The binder covered a largely helical surface of a DUF357 domain-containing protein from a Candidatus Bathyarchaeota archaeon, where tyrosines lay among acidic and basic side chains.

Target sequence: MGWEDDKMKMESLIEKYVQKTEAVLKKIELAEKPVFDSSKIDEVVNEAKRYLEDAKYYLSKRRLETSLASVAYSEGLLDALRMLDLVKFEW

Starting antibody Fv: VH: EVQLVQSGAEVKKPGESLKISCKGSGYTFTDHEIGWVRQMPGKGLEWMGIIYPDNSLTRYSPSFQGQVTISADKSITTAYLQWSSLKASDTAMYYCARRLHTTALDYWGQGTLVTVSS VL: DIVMTQTPLSSPVTLGQPASISCRSSQSLLPPAGVEALSWLQQRPGQPPRLLIYDASYRASGVPDRFSGSGAGTDFTLKISRVEAEDVGVYYCMQLKQHPFTFGGGTKVEIK

Structure prediction before any mutation:
Amino acid sequence: MGWEDDKMKMESLIEKYVQKTEAVLKKIELAEKPVFDSSKIDEVVNEAKRYLEDAKYYLSKRRLETSLASVAYSEGLLDALRMLDLVKFEW
Amino acid sequence: EVQLVQSGAEVKKPGESLKISCKGSGYTFTDHEIGWVRQMPGKGLEWMGIIYPDNSLTRYSPSFQGQVTISADKSITTAYLQWSSLKASDTAMYYCARRLHTTALDYWGQGTLVTVSS
Amino acid sequence: DIVMTQTPLSSPVTLGQPASISCRSSQSLLPPAGVEALSWLQQRPGQPPRLLIYDASYRASGVPDRFSGSGAGTDFTLKISRVEAEDVGVYYCMQLKQHPFTFGGGTKVEIK
């Protein structure tokens, strides 16, 4: 696999995520009755833990770009909860 | 070596309760979710649900919500699948599988055959 | 629920010849981070399922390189470059992008 082939795959993947995120932002609506029970908070925390472990796994396999994306997403989930005062921590 | 060892085959009558087990070894049990999969005789695979043993957070497929209970005892690295009242239609092979934290069920138990007949 | 559609239902193959199995999902399997959350499982007669391919194209440990996965988005393919007698069984695709996780209906590979 050539270095240039890997770069083109990365650019294609980034473009897919950019397009998907742009589409979501156009459709996003506030829930009429947001639910903030502890089980939903736990679900988000578990998702962050899963992506953190994914990042460690991908790093060990030298899949560096996927590893970085995984940990960044994990941090994003936790920071969103922190910004909403649903969990307590400081970076 | 990662292993998932399931409890032995069961022959039951309708209305009886049952709890089958899946014991994990060779890895840190609380780092991985355990899923349960049903395979009826001669049929394909069906997702039943999953548990994160660290905090016992569970999620069920809608078809199985309220039909079974998934639980875990992390002190003995064991996950469980249980029925309060078995039906003949519960006759199937049941597999547990470990979730790799990505996109895969990377290790599977040997299966537990449950036969429910009058 | 994400519907997973496999074709063919049965794939009789001459020993040493290639086999190709298609899996289509009702929506993209690209997760918020990572790559497509698509696995391929092999179930030999009388045995539990075994992981062959994860992340659409990565072989699990111990899987021979005659097995390869490809695809993106909603269209995925498992290929066996030269079918051997030990490859007889049922192959399932599975998505782990969102709950409930779902399986394809299975493809039976057999020697003709």

Residues were numbered sequentially along each chain. All structures and outcomes came from computation, and none was measured experimentally.

## Trial 1: heavy 57, light 54

Tyrosine in place of heavy Leu57 accompanied leucine in place of light Tyr54. The starting design, the first incumbent, had no reliable pose, so its contacts were unknown. The variant seemed, in the predictions, to bind less strongly. Its pose was also uncertain, leaving the loss unexplained.

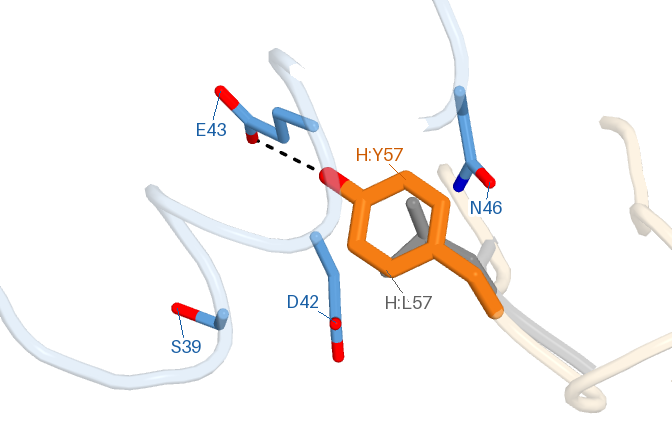
Tyrosine in place of heavy Leu57, with the old side chain gray, the new orange, and target Ser39, Asp42, Glu43 and Asn46 blue. Dashes in these pictures mark polar contacts in a single prediction; only those that persist from model to model count as bonds in the text.

## Trial 2: light 30 and 34

Valine in place of light Leu30 and aspartate in place of light Gly34 altered CDR-L1. The variant behaved as a poorer predicted binder, with no dependable pose to show why.

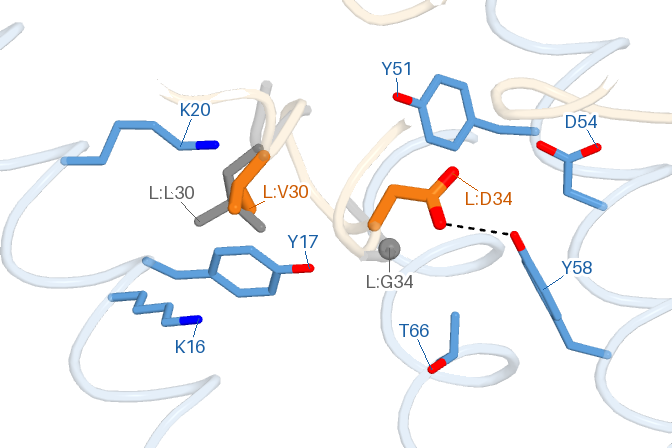
Valine and aspartate in place of light Leu30 and Gly34, with target Lys16, Tyr17, Tyr51 and Asp54.

## Trial 3: heavy 33, light 58

Tyrosine in place of heavy Glu33 (CDR-H1) came with glycine in place of light Tyr58 (CDR-L2). Computed affinity trailed the incumbent's, and the interface remained unresolved.

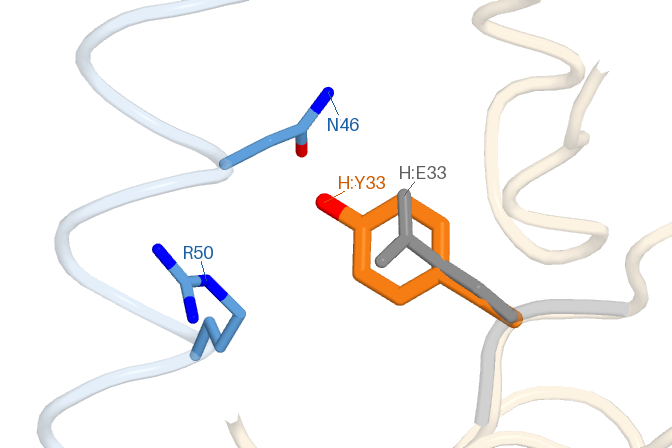
Tyrosine in place of heavy Glu33, with target Asn46 and Arg50.

## Trial 4: light 55

Phenylalanine in place of light Asp55 exchanged a CDR-L2 charge for an aromatic ring. The incumbent was expected to remain the better binder, although no contacts could be assigned.

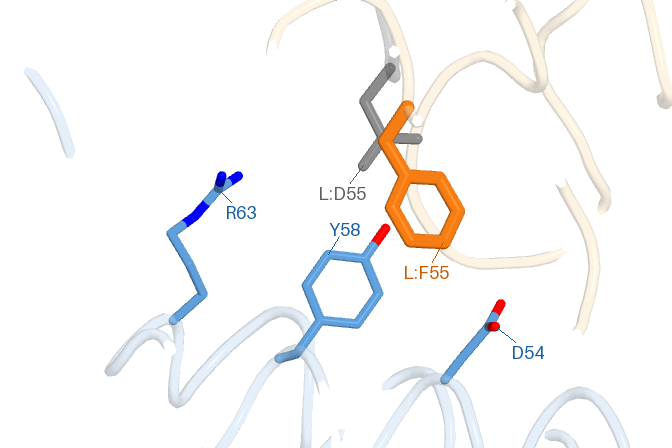
Phenylalanine in place of light Asp55, with target Asp54, Tyr58 and Arg63.

## Trial 5: heavy 33

Arginine in place of heavy Glu33 reversed a charge. Modelled binding seemed weaker than the incumbent's. The pose stayed uncertain, but the result suggested that the acid was useful.

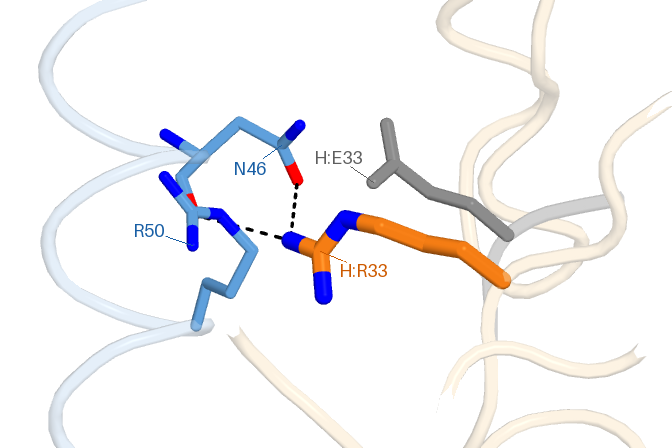
Arginine in place of heavy Glu33, with target Asn46 and Arg50.

## Trial 6: heavy 52

Aspartate in place of heavy Tyr52 removed a CDR-H2 ring whose contacts were unknown. The variant behaved as an improved binder in the predictions and became the incumbent. In a now credible pose, the aspartate hydrogen-bonded to target Asn46 and formed a salt bridge with target Lys49, probably anchoring the loop.

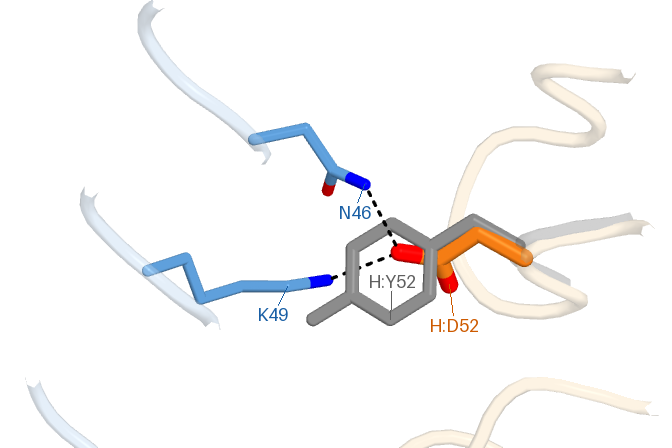
Aspartate in place of heavy Tyr52, with target Asn46 and Lys49.

## Trial 7: heavy 102, light 58

Serine in place of heavy Thr102 (CDR-H3) accompanied phenylalanine in place of light Tyr58. The threonine had touched target Arg50, Tyr51 and Asp54, and the tyrosine target Arg63. Predicted affinity roughly equalled that of the incumbent, which was retained. Serine lost the packing but preserved threonine's hydrogen bonds to target Asp54, while phenylalanine still met target Arg63. The methyl group and phenolic hydroxyl thus appeared dispensable.

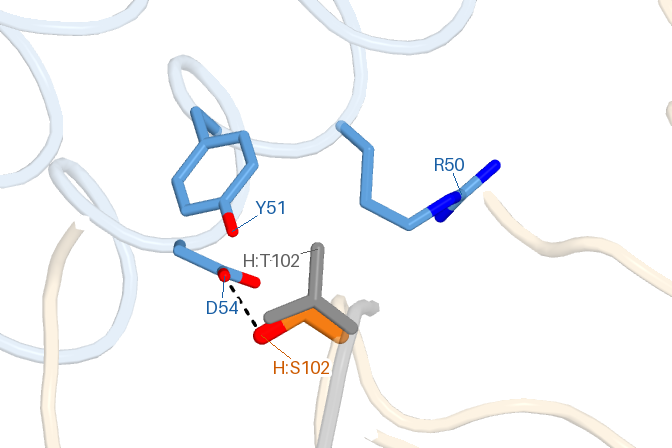
Serine in place of heavy Thr102, with target Arg50, Tyr51 and Asp54.

## Trial 8: heavy 99 and 103

Proline stood in place of heavy Arg99, which had lain near the like charge of target Arg50, and arginine in place of heavy Thr103, which had grazed target Asp54 and Tyr58. The incumbent was approximately matched in predicted binding, and stayed. Proline made no lasting contact, while the new arginine paired with target Glu47 and hydrogen-bonded to target Tyr51. Heavy Thr102 lost its packing against that tyrosine, perhaps offsetting the gains.

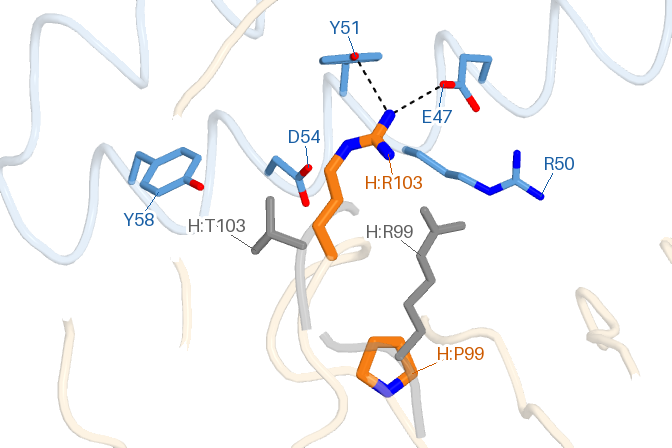
Proline and arginine in place of heavy Arg99 and Thr103, with target Glu47, Arg50 and Tyr51.

## Trial 9: light 33 and 58

Tryptophan in place of light Ala33 came with glutamine in place of light Tyr58. The alanine had rested against target Tyr51 and Tyr73, and the tyrosine against target Arg63. The variant seemed, by computation, to bind far less strongly. No reliable pose remained; tryptophan may have crowded the site, although its effect was not isolated.

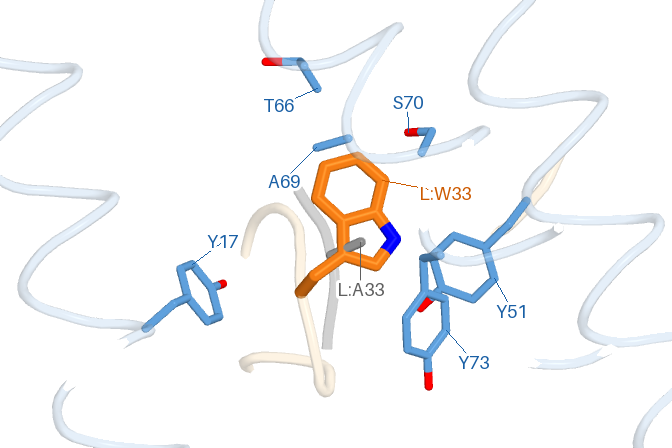
Tryptophan in place of light Ala33, with target Tyr51, Ala69, Ser70 and Tyr73.

## Trial 10: heavy 59

Lysine in place of heavy Arg59 altered a CDR-H2 residue salt-bridged to target Glu43. The variant behaved as a roughly equivalent predicted binder and was not adopted. Lysine touched the glutamate without the bridge, suggesting that this pairing was not essential.

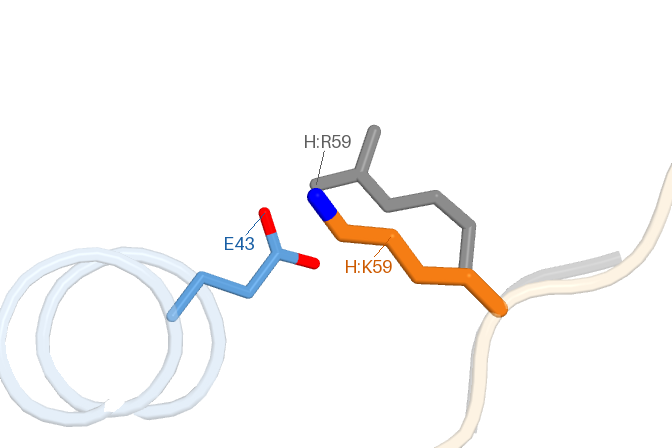
Lysine in place of heavy Arg59, with target Glu43.

## Trial 11: heavy 33, light 55

Aspartate in place of heavy Glu33 shortened the salt-bridge partner of target Arg50. Threonine in place of light Asp55 removed an acid bonded to target Tyr58 and Arg63. Computed affinity fell below the incumbent's, and the pose became uncertain. Disruption of either charge pair could have been responsible.

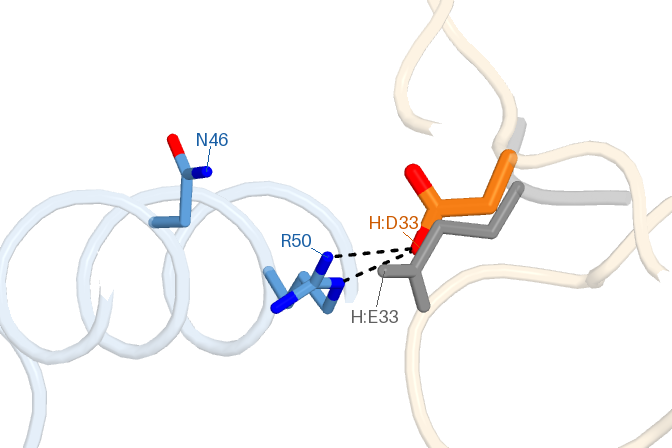
Aspartate in place of heavy Glu33, with target Asn46 and Arg50.

## Trial 12: heavy 99, light 58

Tyrosine in place of heavy Arg99, near target Arg50, accompanied threonine in place of light Tyr58, which had leaned on target Arg63. The incumbent was expected to remain the stronger binder. The variant could not be placed reliably, but the loss was consistent with a preference for a ring at light 58.

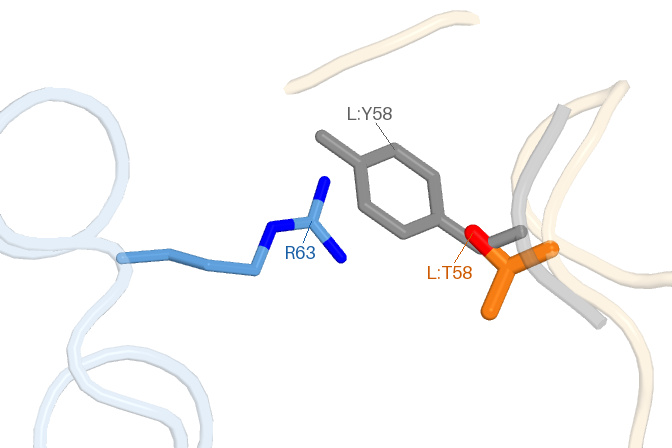
Threonine in place of light Tyr58, with target Arg63.

## Trial 13: light 33

Isoleucine in place of light Ala33 enlarged the side chain beside target Tyr51 and Tyr73. Predicted binding seemed far weaker than the incumbent's. No trustworthy pose survived this single mutation, suggesting that the site could not accommodate a bulky, beta-branched hydrophobe.

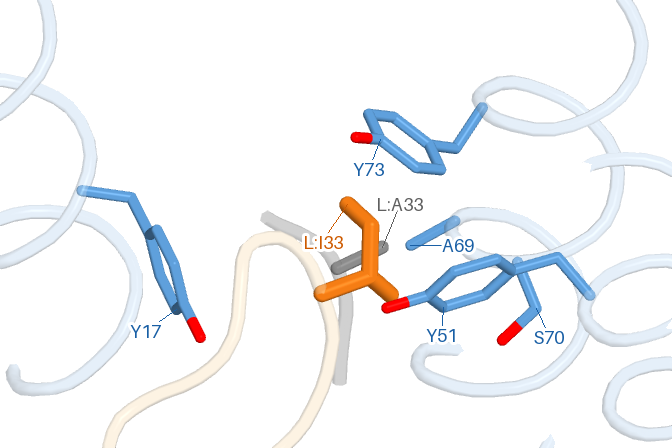
Isoleucine in place of light Ala33, with target Tyr51, Ala69, Ser70 and Tyr73.

## Trial 14: heavy 101, light 55

Tyrosine in place of heavy His101 came with glycine in place of light Asp55. The histidine had contacted target Glu53, Asp54 and Tyr57, and the aspartate target Tyr58 and Arg63. The variant behaved as a severely compromised binder in the predictions. Without a settled pose, added bulk and a missing salt bridge were both plausible causes.

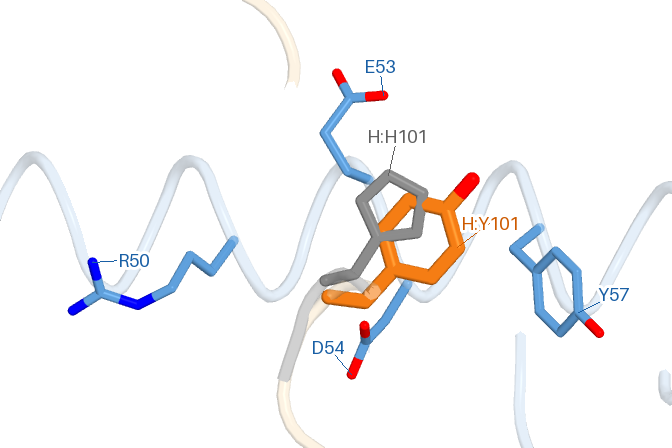
Tyrosine in place of heavy His101, with target Glu53, Asp54 and Tyr57.

## Trial 15: heavy 102

Arginine in place of heavy Thr102 altered a residue hydrogen-bonded to target Asp54 and nestled against target Arg50 and Tyr51. Modelled affinity trailed the incumbent's. The new contacts were unresolved, but a long cation probably fitted poorly where small hydroxyl side chains had served.

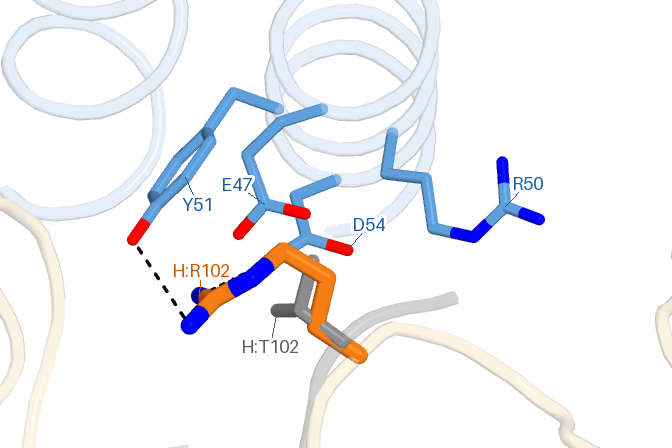
Arginine in place of heavy Thr102, with target Glu47, Arg50, Tyr51 and Asp54.

## Trial 16: heavy 101, light 30

Glutamine in place of heavy His101 accompanied tyrosine in place of light Leu30. The histidine had touched target Glu53, Asp54 and Tyr57, and the leucine target Lys16 and Tyr17. The incumbent remained the better predicted binder. The variant's uncertain pose offered no explanation.

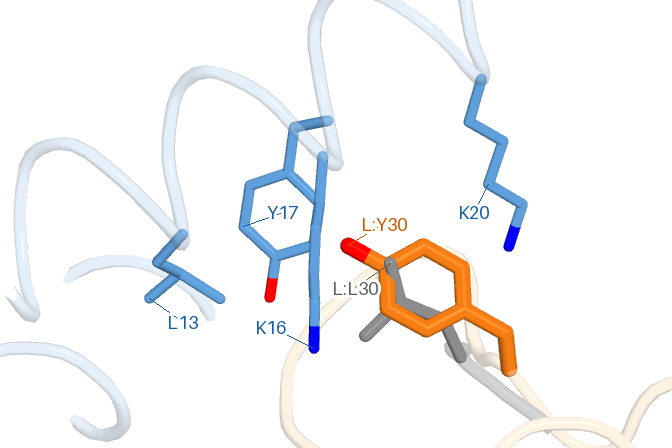
Tyrosine in place of light Leu30, with target Leu13, Lys16, Tyr17 and Lys20.

## Trial 17: light 31 and 33

Alanine stood in place of light Pro31, whose backbone had bonded to target Tyr17 and Lys20, and asparagine in place of light Ala33, beside target Tyr51 and Tyr73. The variant seemed, in the predictions, to bind more strongly and became the incumbent.

Light Ala31 kept only the bond to target Tyr17. Asparagine lay against target Tyr51, Ala69 and Ser70 and hydrogen-bonded to the serine. Elsewhere, heavy His101 lost packing with target Asp54, as did light Tyr54 with target Tyr57. A compact amide may have suited this partly polar site better than isoleucine or tryptophan, although neither mutation was tested alone.

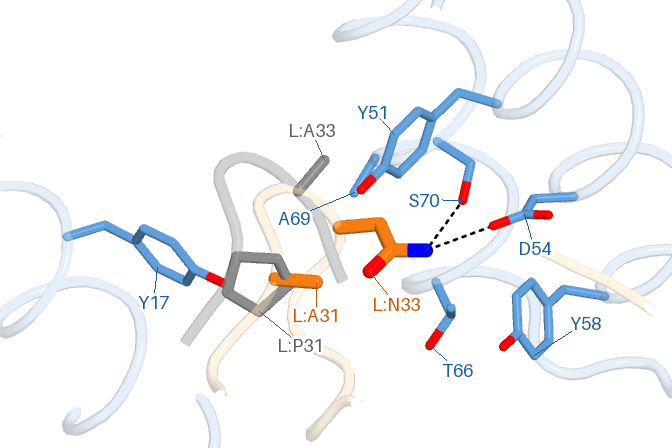
Alanine and asparagine in place of light Pro31 and Ala33, with target Tyr17, Tyr51, Ala69 and Ser70.

## Trial 18: heavy 57 and 101

Arginine in place of heavy Leu57 came with leucine in place of heavy His101. The original leucine had touched target Asp42 and Asn46, and the histidine target Tyr57. The variant behaved as an improved predicted binder and was adopted.

Arginine kept the old contacts, reached target Glu43 and hydrogen-bonded to the backbone of target Ser39. Heavy Leu101 covered target Asp54, Tyr57 and Tyr58, and light Tyr54 regained its packing. Heavy Arg59 ceased packing against target Glu43, and both it and heavy Thr102 drew away from target Arg50. A cation near acids and a hydrophobe against rings could each have contributed.

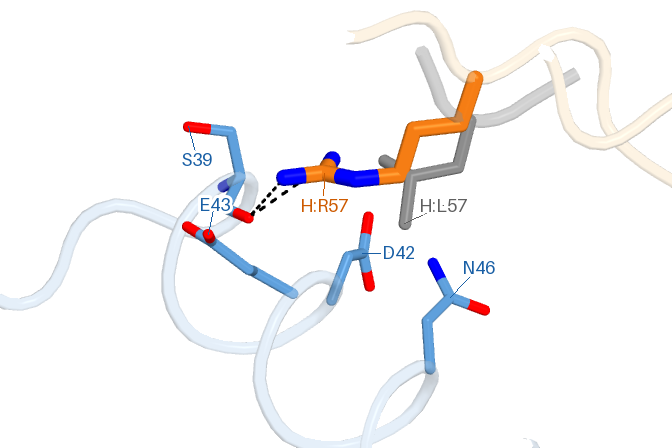
Arginine in place of heavy Leu57, with target Ser39, Asp42, Glu43 and Asn46.

## The resulting interface

The best design, from trial 18, carried heavy Asp52, Arg57 and Leu101 with light Ala31 and Asn33. It was predicted to bind far better than the start, and its interface was modelled with moderate confidence.

Final sequence: VH: EVQLVQSGAEVKKPGESLKISCKGSGYTFTDHEIGWVRQMPGKGLEWMGIIDPDNSRTRYSPSFQGQVTISADKSITTAYLQWSSLKASDTAMYYCARRLLTTALDYWGQGTLVTVSS VL: DIVMTQTPLSSPVTLGQPASISCRSSQSLLAPNGVEALSWLQQRPGQPPRLLIYDASYRASGVPDRFSGSGAGTDFTLKISRVEAEDVGVYYCMQLKQHPFTFGGGTKVEIK

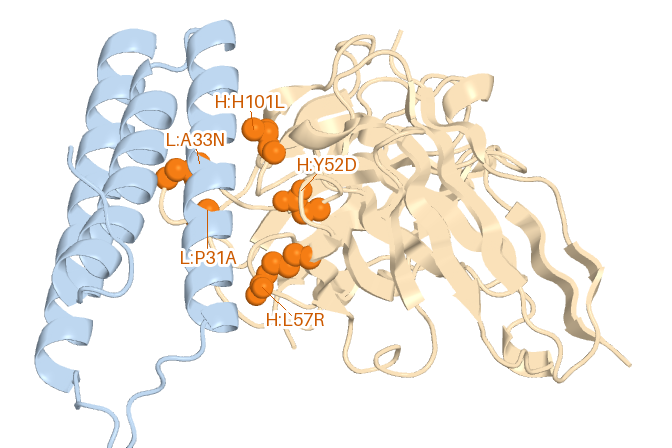
The whole final complex, with the target pale blue, the binder pale orange and side chains differing from the start as orange spheres.

The predictions favored acids facing the target's basic residues: heavy Asp52 and Asp54 at target Lys49, heavy Glu33 at target Arg50, and light Asp55 at target Arg63. They also favored a small hydroxyl side chain at heavy 102, bonded to target Asp54. Evidence from paired mutations supported arginine at heavy 57, leucine at heavy 101 and light 30, an aromatic ring at light 58, and alanine at light 31 together with asparagine at light 33. The clearest changes to avoid were hydrophobic bulk at light 33, arginine at heavy 33 or 102, and aromatic rings in place of the acids at heavy 52 and light 55.